The target is a type II toxin-antitoxin system RelE/ParE family toxin from Pseudomonadota.

Target sequence: MELKWTSKALSDLARLYDFLVLASKPAAARTVQSLTQAPVILLTHPRMGEQLFQFEPREVRRIFTGEYEIRYELTGQTIYVLRLWYTRENR

Starting antibody Fv, with each chain numbered sequentially: VH: QVQLVQSGAEVKKPGSSVKVSCKASGGTFSFAATHWVRQAPGQGLEWMGGIVPFLDTIDYNQRFKGRVTITADESTSTAYMELSSLRSEDTAVYYCARGGEIYTPFDVFHYWGQGTLVTVSS VL: DIVMTQTPLSLSVTPGQPASISCRSSQSLVNIFGNTYLHWYLQKPGQSPQLLIYFDSLRASGVPDRFSGSGSGTDFTLKISRVEAEDVGVYYCMQTLQLPPTFGQGTKLEIK

Computed backbone of the complex, before any changes:
């Protein structure tokens, strides 16, 4: 089981960091650290996230960490982090 | 595939400094942590510090008392470790190592450079 | 600093026989998400370290299934079900839960 980040997920992470650093660089760093650590549990519990059935037949799920949502996809032996956003963002 | 290629072996006198380079190819340099680990002859592994260019964060092992400086150049995908005030006990192989695709401060070292022998003798 | 203690420090094994290496940490390596930040490396003679097992029990890409890791929050075991000649080298456990990351002393595996 491997964990990979899509280019869009990395772009989301960069956007969140750029926003957070305006208030506090140490807090922004801690938040990015938390966001990168949270999906590691999926390597052992790949289906712990809520399934998003609108994406079928793709197995797409989401987990939450703090006020952030992490959307991911299960494909064979790989978990792809697809998107991240602050839960109060308009989607 | 990530590859890490380090600069060549060096012989240094006590009191001088050495700067070892680590050029990365493949993967995303800015988001990856680059770590430095040394191994004295016949001994174990000791973490020296690490840098994440994206976060502009650098962490050092306090055992080196500020003798280590770690930097990165994103335009060349190269990390550097400089060790100053060299002593004979600094004779070691110096490795760079890199986490996976994304930095966490406590990341796993997935990829390792070939090592750089630094010999400190009078 | 989290102290990592390996036993044995040296191991001599007949090819085809199992081997077991223990690693103990001075404090729990489990983070708030329930992940265990314990990893195993092999350094073959004249080579750089290579990752074998990460997060206690996950095999790295390309690592044969005869290698397995298990453990609790402070006591960890690397097992080789059938030792082969290519398994010779020094095995290290490492924790990455807290800065600084720290390694065990190493366990040298030799073939009888």
């Amino acid at each position: 089981m491997e964990l990979k980040w899509t280019s869009k997920a990395l772009s989301d992470l960069a956007r969140l960091y750029d926003f957070l650093v305006l208030a506090s660089k140490p807090a922004a760093a801690r938040t990015v650290q938390s966001l990168t650590q949270a999906p590691v549990i999926l390597l052992t519990h790949p289906r712990m996230g809520e399934q998003l059935f609108q994406f079928e037949p793709r197995e797409v799920r989401r987990i939450f960490t703090g006020e952030y949502e992490i959307r991911y996809e299960l494909t064979g032996q790989t978990i792809y982090v697809l998107r991240l956003w602050y839960t109060r963002e308009n989607r | 595939q990530v590859q890490l290629v380090q600069s060549g072996a060096e012989v240094k006198k006590p009191g001088s400094s050495v700067k070892v380079s680590c050029k990365a190819s493949g993967g995303t340099f800015s988001f990856a942590a680059t770590h430095w680990v040394r191994q004295a002859p016949g001994q174990g592994l000791e973490w020296m510090g690490g840098i994440v260019p994206f976060l502009d964060t650098i962490d050092y092992n306090q055992r080196f008392k500020g003798r280590v400086t770690i930097t990165a150049d994103e335009s060349t995908s190269t990390a550097y470790m400089e060790l100053s005030s060299l002593r004979s006990e600094d004779t070691a192989v110096y490795y760079c190592a890199r986490g996976g695709e994304i930095y966490t401060p406590f990341d796993v070292f997935h990829y390792w450079g070939q090592g750089t022998l630094v010999t400190v003798s009078s | 600093d989290i102290v990592m203690t390996q036993t044995p420090l040296s191991l001599s094994v007949t090819p085809g026989q199992p081997a077991s290496i223990s690693c103990r940490s001075s404090q729990s390596l489990v983070n708030i998400f329930g992940n265990t930040y314990l990893h195993w490396y092999l350094q073959k003679p004249g080579q750089s370290p290579q990752l074998l097992i990460y997060f206690d029990s996950l095999r790295a890409s390309g690592v044969p299934d005869r290698f397995s890791g298990s453990g609790s929050g402070t006591d960890f075991t690397l097992k080789i079900s059938r030792v082969e000649a290519e398994d010779v080298g020094v095995y290290y456990c490492m924790q990455t839960l807290q800065l600084p990351p720290t390694f065990g002393q190493g366990t040298k595996l030799e073939i009888k």

All structures and binding outcomes described here are computed predictions, and none has been measured.

## Step 1: Heavy-chain 52, 101 and 104

What happens when heavy-chain V52I, E101D and T104A are made together?

Predicted affinity is about the same, so the starting design remains the template, the best design so far. In CDR-H2, Ile52 just reaches target Gln33. In CDR-H3, Asp101 loses a faint contact with target Trp5, and Ala104 only grazes target Thr36, where threonine rested. Small gains and losses may cancel.

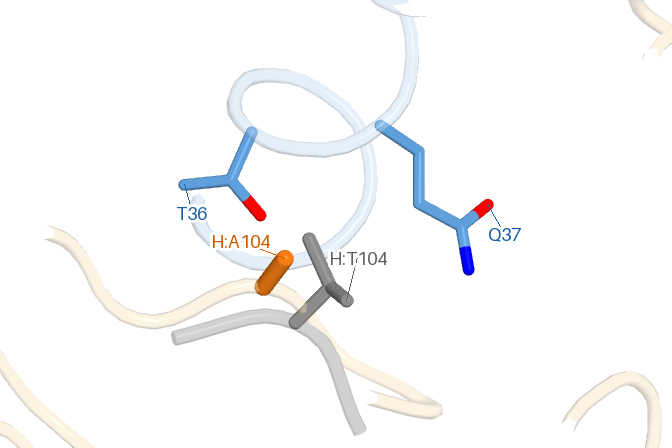
Heavy-chain T104A beside target Thr36 and Gln37, with the old side chain gray, the new one orange and target residues blue. Dashes in these pictures mark polar contacts in a single prediction; some don't hold up in repeat predictions, and the text doesn't count them.

## Step 2: Heavy-chain 31

How does heavy-chain F31K, in CDR-H1, fare?

It comes out far behind in the prediction and is dropped. Phe31 lies against target Leu10, whereas the lysine variant cannot be placed reliably. A charged side chain probably suits this hydrophobic spot poorly.

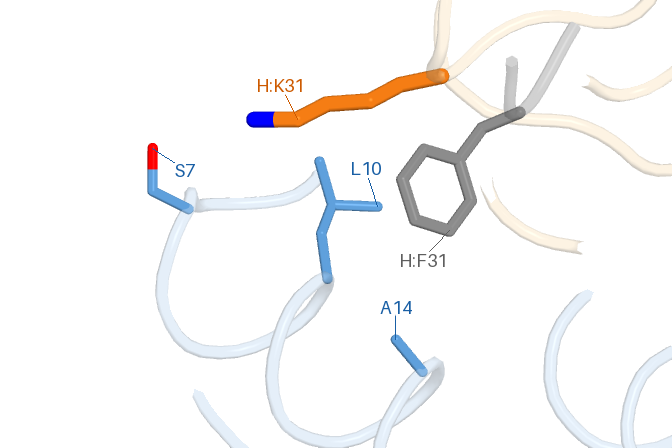
Heavy-chain F31K with target Ser7, Leu10 and Ala14.

## Step 3: CDR-H3 and CDR-L1

What if heavy-chain E101D and T104A are combined with light-chain Y37S?

The predicted effect is large and positive, and all three swaps enter the template. Ala104 now nestles against target Trp5 as well as Thr36, while Asp101 brushes target Trp5 and Leu10. Light-chain Ser37 gives up the tyrosine's slight contact with target Gln37.

Removing that bulky ring may let the loops settle differently, since the same heavy-chain pair brings no net gain in step 1. Y37S is never tried alone, however, so the credit belongs to the combination.

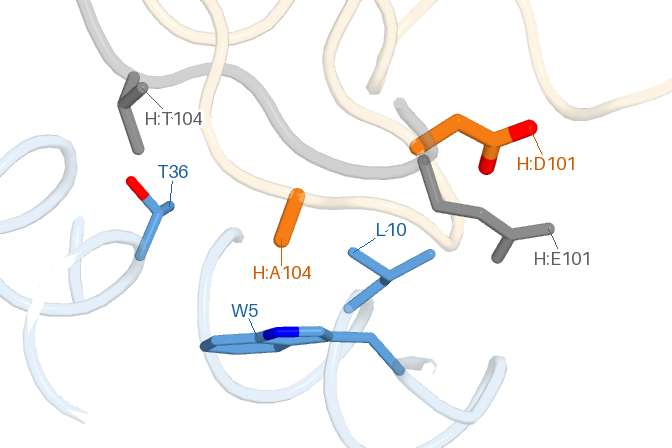
Heavy-chain T104A and E101D with target Trp5, Leu10 and Thr36, the old binder overlaid on the new pose.

## Step 4: Heavy-chain 31

What does heavy-chain F31L do?

It is expected to reduce affinity sharply, so Phe31 stays. In the template, the ring spans target Leu10 and Ala14, a helical turn apart, while leucine reaches only Leu10. Hydrophobic character alone seems insufficient without the ring's breadth.

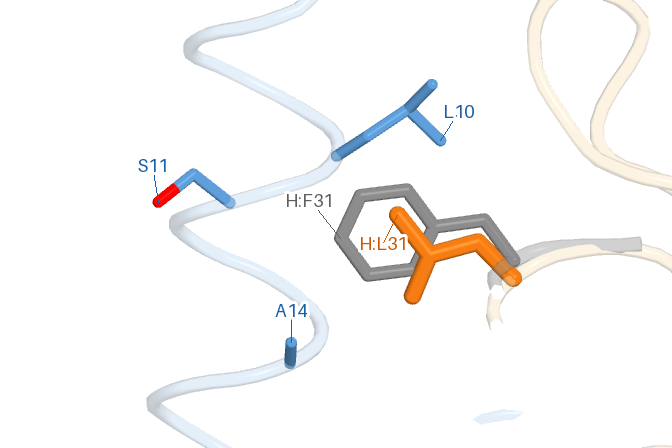
Heavy-chain F31L with target Leu10, Ser11 and Ala14.

## Step 5: Heavy-chain 52

How does heavy-chain V52I behave on its own?

This variant is expected to be a stronger binder and becomes the template. Valine has no lasting contact with the target, but isoleucine, one carbon larger, rests against target Gln33. Heavy-chain Leu55 also gains contact with that glutamine. The closer fit apparently outweighs a lost backbone hydrogen bond between heavy-chain Asp56 and target Lys25.

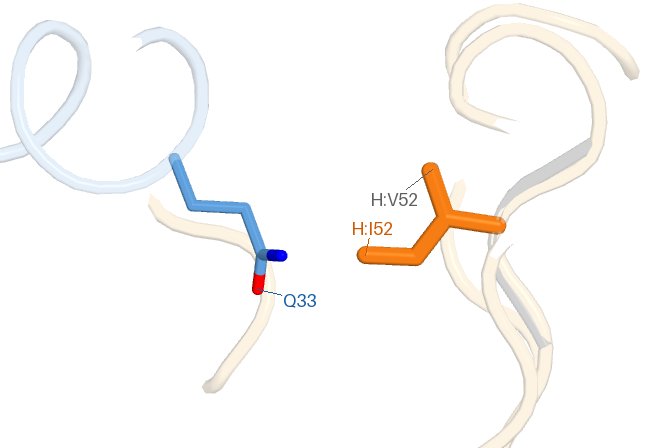
Heavy-chain V52I with target Gln33.

## Step 6: CDR-H1, CDR-H3 and CDR-L1

What follows from heavy-chain F31I and P105H plus light-chain F33T?

The predicted effect is strongly negative, and the template is unchanged. Ile31 keeps target Leu10 but loses Ala14, as leucine does. His105 retains proline's contacts and adds a hydrogen bond to the backbone of target Thr36. Light-chain Thr33 hydrogen-bonds to target Gln37, replacing a ring that covers target Ser34, Gln37 and Ala38, and heavy-chain Asp107 loses its own bond to Gln37.

The new polar contacts may not repay the lost packing, though no single swap can be blamed.

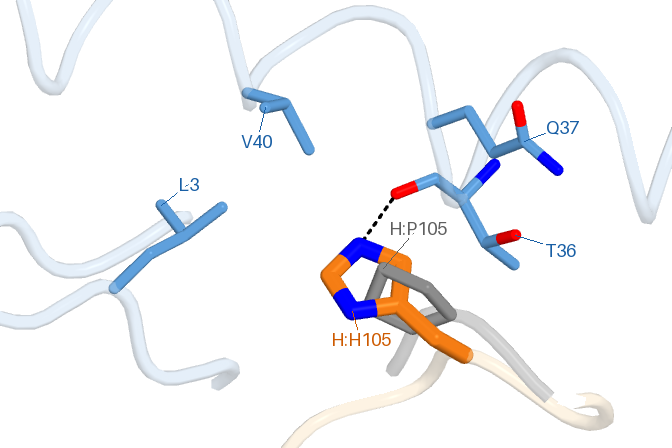
Heavy-chain P105H with target Leu3, Thr36, Gln37 and Val40.

## Step 7: Heavy-chain 54, 55 and 104

How do the beta-branched side chains of heavy-chain F54I, L55V and A104I fare?

Together they are expected to reduce affinity greatly, and none is kept. Ile54 holds target Ala14 but loses Leu13, and Val55 holds target Tyr17 and Val32 but loses Gln33. Ile104 stays on target Thr36 without alanine's contact to Trp5. Each covers less of the target, which suggests a poorer fit in shape, but their separate costs are unknown.

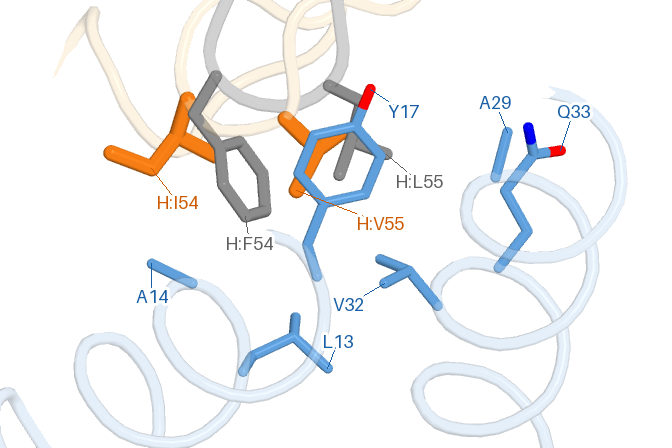
Heavy-chain L55V and F54I with target Leu13, Ala14, Tyr17, Ala29, Val32 and Gln33.

## Step 8: Light-chain 58

What is the effect of light-chain L58Q, in CDR-L2?

The swap is expected to enhance affinity and is carried into the template. Glutamine leans on target Leu43 just as leucine does, while light-chain Asn35 gains a hydrogen bond to the backbone of target Ile41. That bond may contribute, and an amide may be more comfortable if the site is partly exposed to water. The contacts of position 58 itself do not explain the gain.

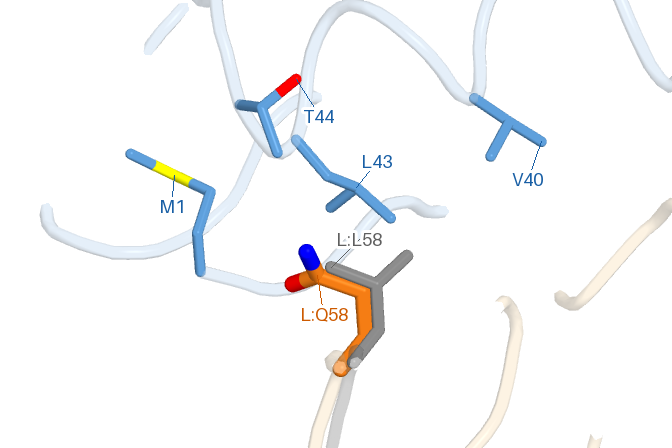
Light-chain L58Q with target Met1, Val40, Leu43 and Thr44.

## Step 9: Heavy-chain 55, 103 and 104

Where do heavy-chain L55F, Y103P and A104P leave the design?

It falls far behind the template in the prediction and is set aside. The binder shifts on the target, with Phe55 gaining target Leu13 but losing Gln33. Pro103 meets target Trp5, Leu10 and Thr36 where tyrosine met Lys4, and Pro104 leaves Trp5 and only skims Thr36. Prolines restrict the backbone, so adding two before heavy-chain Pro105 may distort CDR-H3, though this step cannot separate that from the effect of L55F.

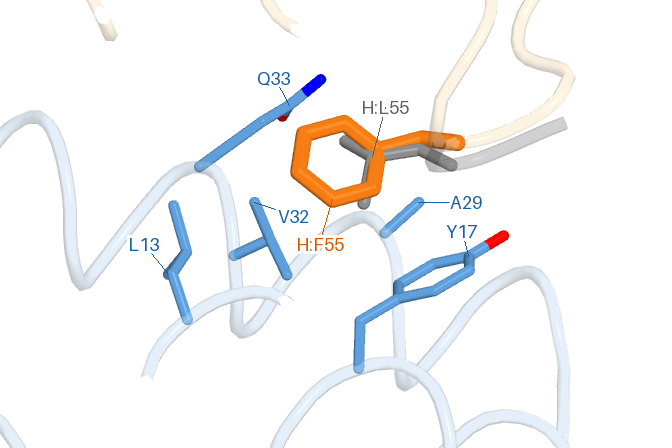
Heavy-chain L55F with target Leu13, Tyr17, Ala29, Val32 and Gln33.

## Step 10: Heavy-chain 106

What does heavy-chain F106H do in CDR-H3?

The result is expected to be a much weaker binder, so the template keeps Phe106. Phenylalanine sits against target Gln33 and Thr36, while the smaller, more polar histidine keeps only Thr36. Heavy-chain Ile52 also loses Gln33, suggesting that the phenyl ring helps organize the packing around it.

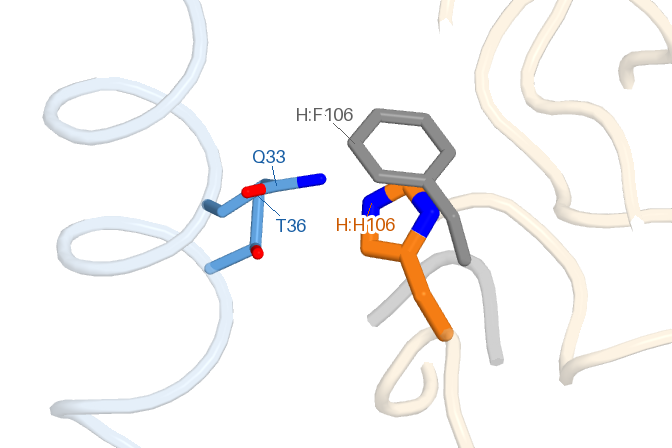
Heavy-chain F106H with target Gln33 and Thr36.

## Step 11: Heavy-chain 106

How does an aliphatic side chain, heavy-chain F106I, compare?

Its predicted effect is large and negative, and it is not adopted. In place of the ring's packing on target Gln33 and Thr36, isoleucine makes only glancing contact with target Thr36, Gln37 and Val40. Heavy-chain Ile52 again parts from Gln33. Size and shape appear to matter here, beyond being nonpolar.

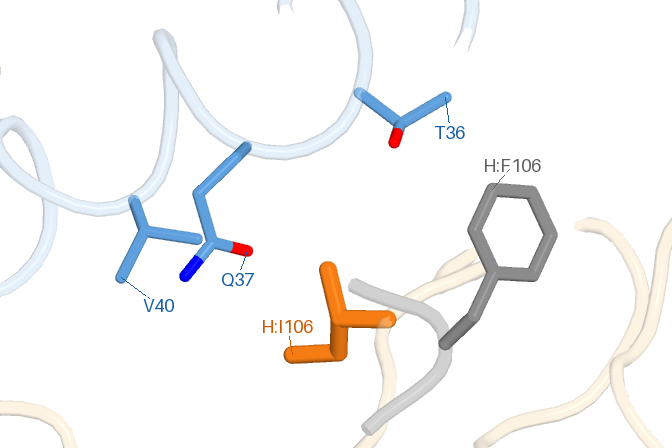
Heavy-chain F106I with target Thr36, Gln37 and Val40, the old binder overlaid on the new pose.

## Step 12: Heavy-chain 55

What happens with heavy-chain L55F alone?

It is expected to reduce affinity substantially even without the prolines of step 9, so Leu55 remains. Phenylalanine preserves the backbone hydrogen bond to target Tyr17 and the packing against target Tyr17 and Val32, but loses Gln33. Next door, heavy-chain Phe54 comes away from target Leu13 and Val32. The larger side chain may crowd its neighbor out of place.

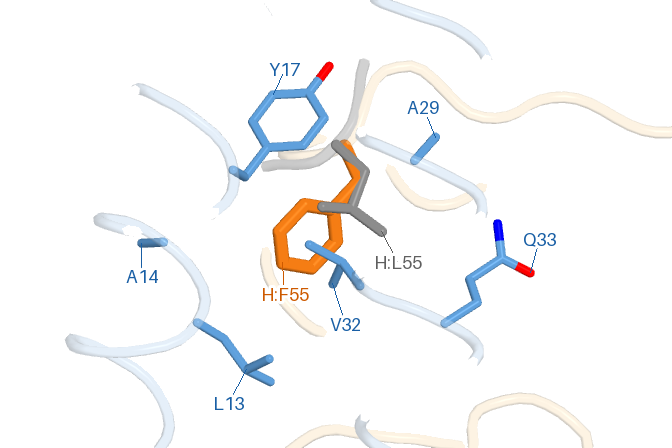
Heavy-chain L55F with target Leu13, Ala14, Tyr17, Ala29, Val32 and Gln33.

## Step 13: Heavy-chain 107

How does the design respond to heavy-chain D107Y, in CDR-H3?

The prediction puts it far behind, and the template stands. Asp107 hydrogen-bonds to target Gln37, but the tyrosine variant yields no trustworthy structure for comparison. Loss of that bond and the added bulk are both plausible causes.

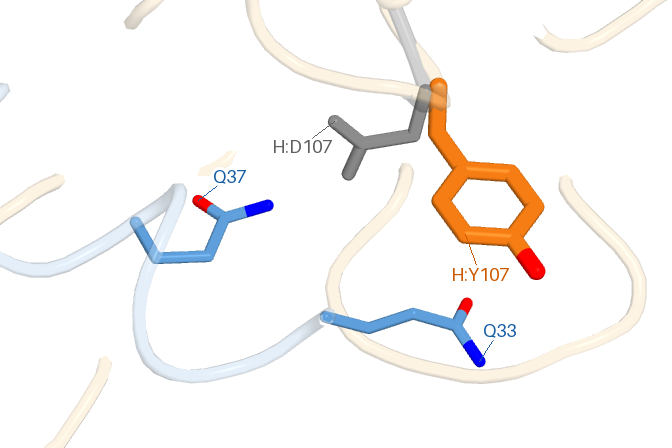
Heavy-chain D107Y with target Gln33 and Gln37, the variant overlaid on the template's pose.

## Step 14: Heavy-chain 31

What does heavy-chain F31K do in the current template?

As in step 2, a much weaker binder is expected, and the swap is discarded. This time the contacts can be read: lysine lies along target Leu10 but misses Ala14, and heavy-chain Phe54 loses target Val32. Leucine and isoleucine miss Ala14 too, so charge is probably only part of the problem.

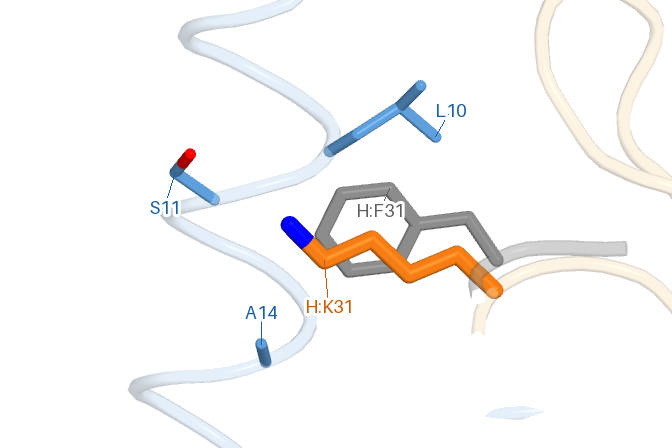
Heavy-chain F31K with target Leu10, Ser11 and Ala14.

## Step 15: Heavy-chain 105

What comes of heavy-chain P105L?

The predicted effect is strongly negative, so Pro105 is retained. Proline fits against target Thr36, Gln37 and Val40, whereas leucine, although larger, only brushes Thr36 and Val40. Proline's compact, rigid ring may help hold CDR-H3 close to this helix.

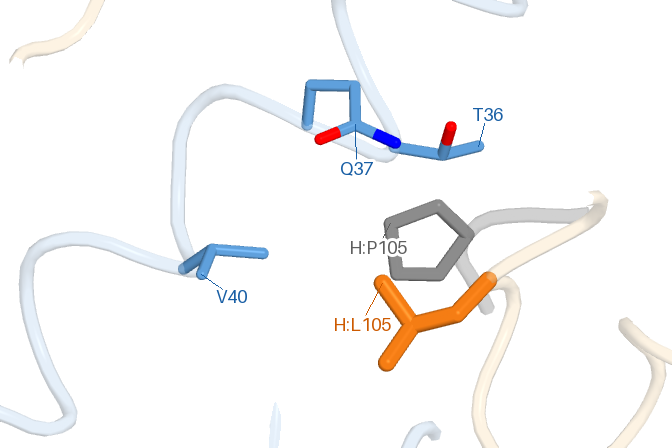
Heavy-chain P105L with target Thr36, Gln37 and Val40.

## Step 16: Heavy-chain 106

How does a flexible side chain, heavy-chain F106M, fare?

It comes out far behind in the prediction, leaving the template as it is. Methionine gives up target Gln33 and Thr36 and finds no stable contact in their place. Heavy-chain Ile52 loses Gln33, while target Trp5 loses its backbone hydrogen bond with heavy-chain Ile102 and its packing with heavy-chain Ala104. As with histidine and isoleucine, the missing phenyl ring seems to unsettle the surrounding interface.

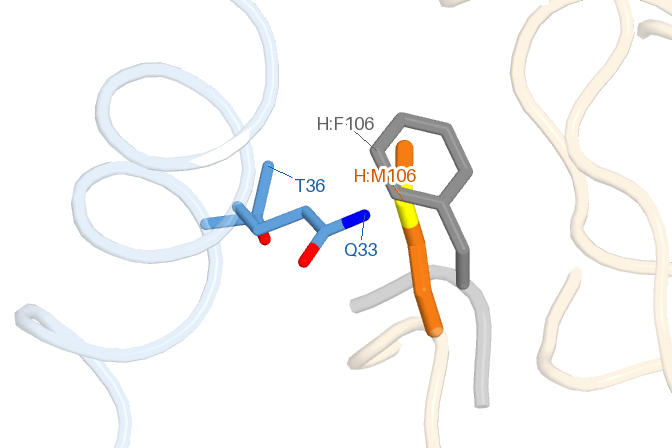
Heavy-chain F106M with target Gln33 and Thr36.

## The overall best design

Which design leads at the end?

It is the template from step 8, which is expected to be a far stronger binder than the start and has a confidently modelled interface. It carries heavy-chain V52I, E101D and T104A with light-chain Y37S and L58Q.

Final sequence: VH: QVQLVQSGAEVKKPGSSVKVSCKASGGTFSFAATHWVRQAPGQGLEWMGGIIPFLDTIDYNQRFKGRVTITADESTSTAYMELSSLRSEDTAVYYCARGGDIYAPFDVFHYWGQGTLVTVSS VL: DIVMTQTPLSLSVTPGQPASISCRSSQSLVNIFGNTSLHWYLQKPGQSPQLLIYFDSQRASGVPDRFSGSGSGTDFTLKISRVEAEDVGVYYCMQTLQLPPTFGQGTKLEIK

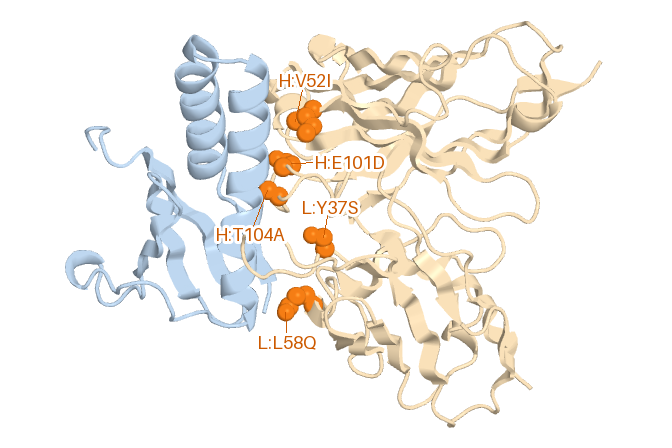
The whole final complex, with the target pale blue, the binder pale orange and the side chains that differ from the start as orange spheres.

## What the target wants

What do the predictions favor in a binder?

They favor closely fitted nonpolar side chains along the target's helices. Heavy-chain Phe31, Phe54 and Leu55 cover target Leu10, Leu13, Ala14, Tyr17 and Val32. Heavy-chain Ile52 and Phe106 meet at target Gln33, while the compact heavy-chain Ala104 and Pro105 sit against target Thr36. Light-chain Phe33 and Phe55 extend the packing to target Ala38 and Val40.

Polar contacts complete the modelled interface: heavy-chain Asp107 with target Gln37, heavy-chain Asp56 in a salt bridge with target Lys25, the heavy-chain Ile102 backbone with that of target Trp5, and light-chain Asn35 with the target backbone. Glutamine is preferred to leucine at light-chain 58. Light-chain Ser37 and heavy-chain Asp101 and Ala104 are supported only as a set.

On the heavy chain, the predictions argue against replacing the phenyl rings at 31 and 106, putting a bulky aromatic at 55 or 107, or trading Pro105 for leucine. At these positions, even another hydrophobic residue is expected to cost affinity if its shape does not fit.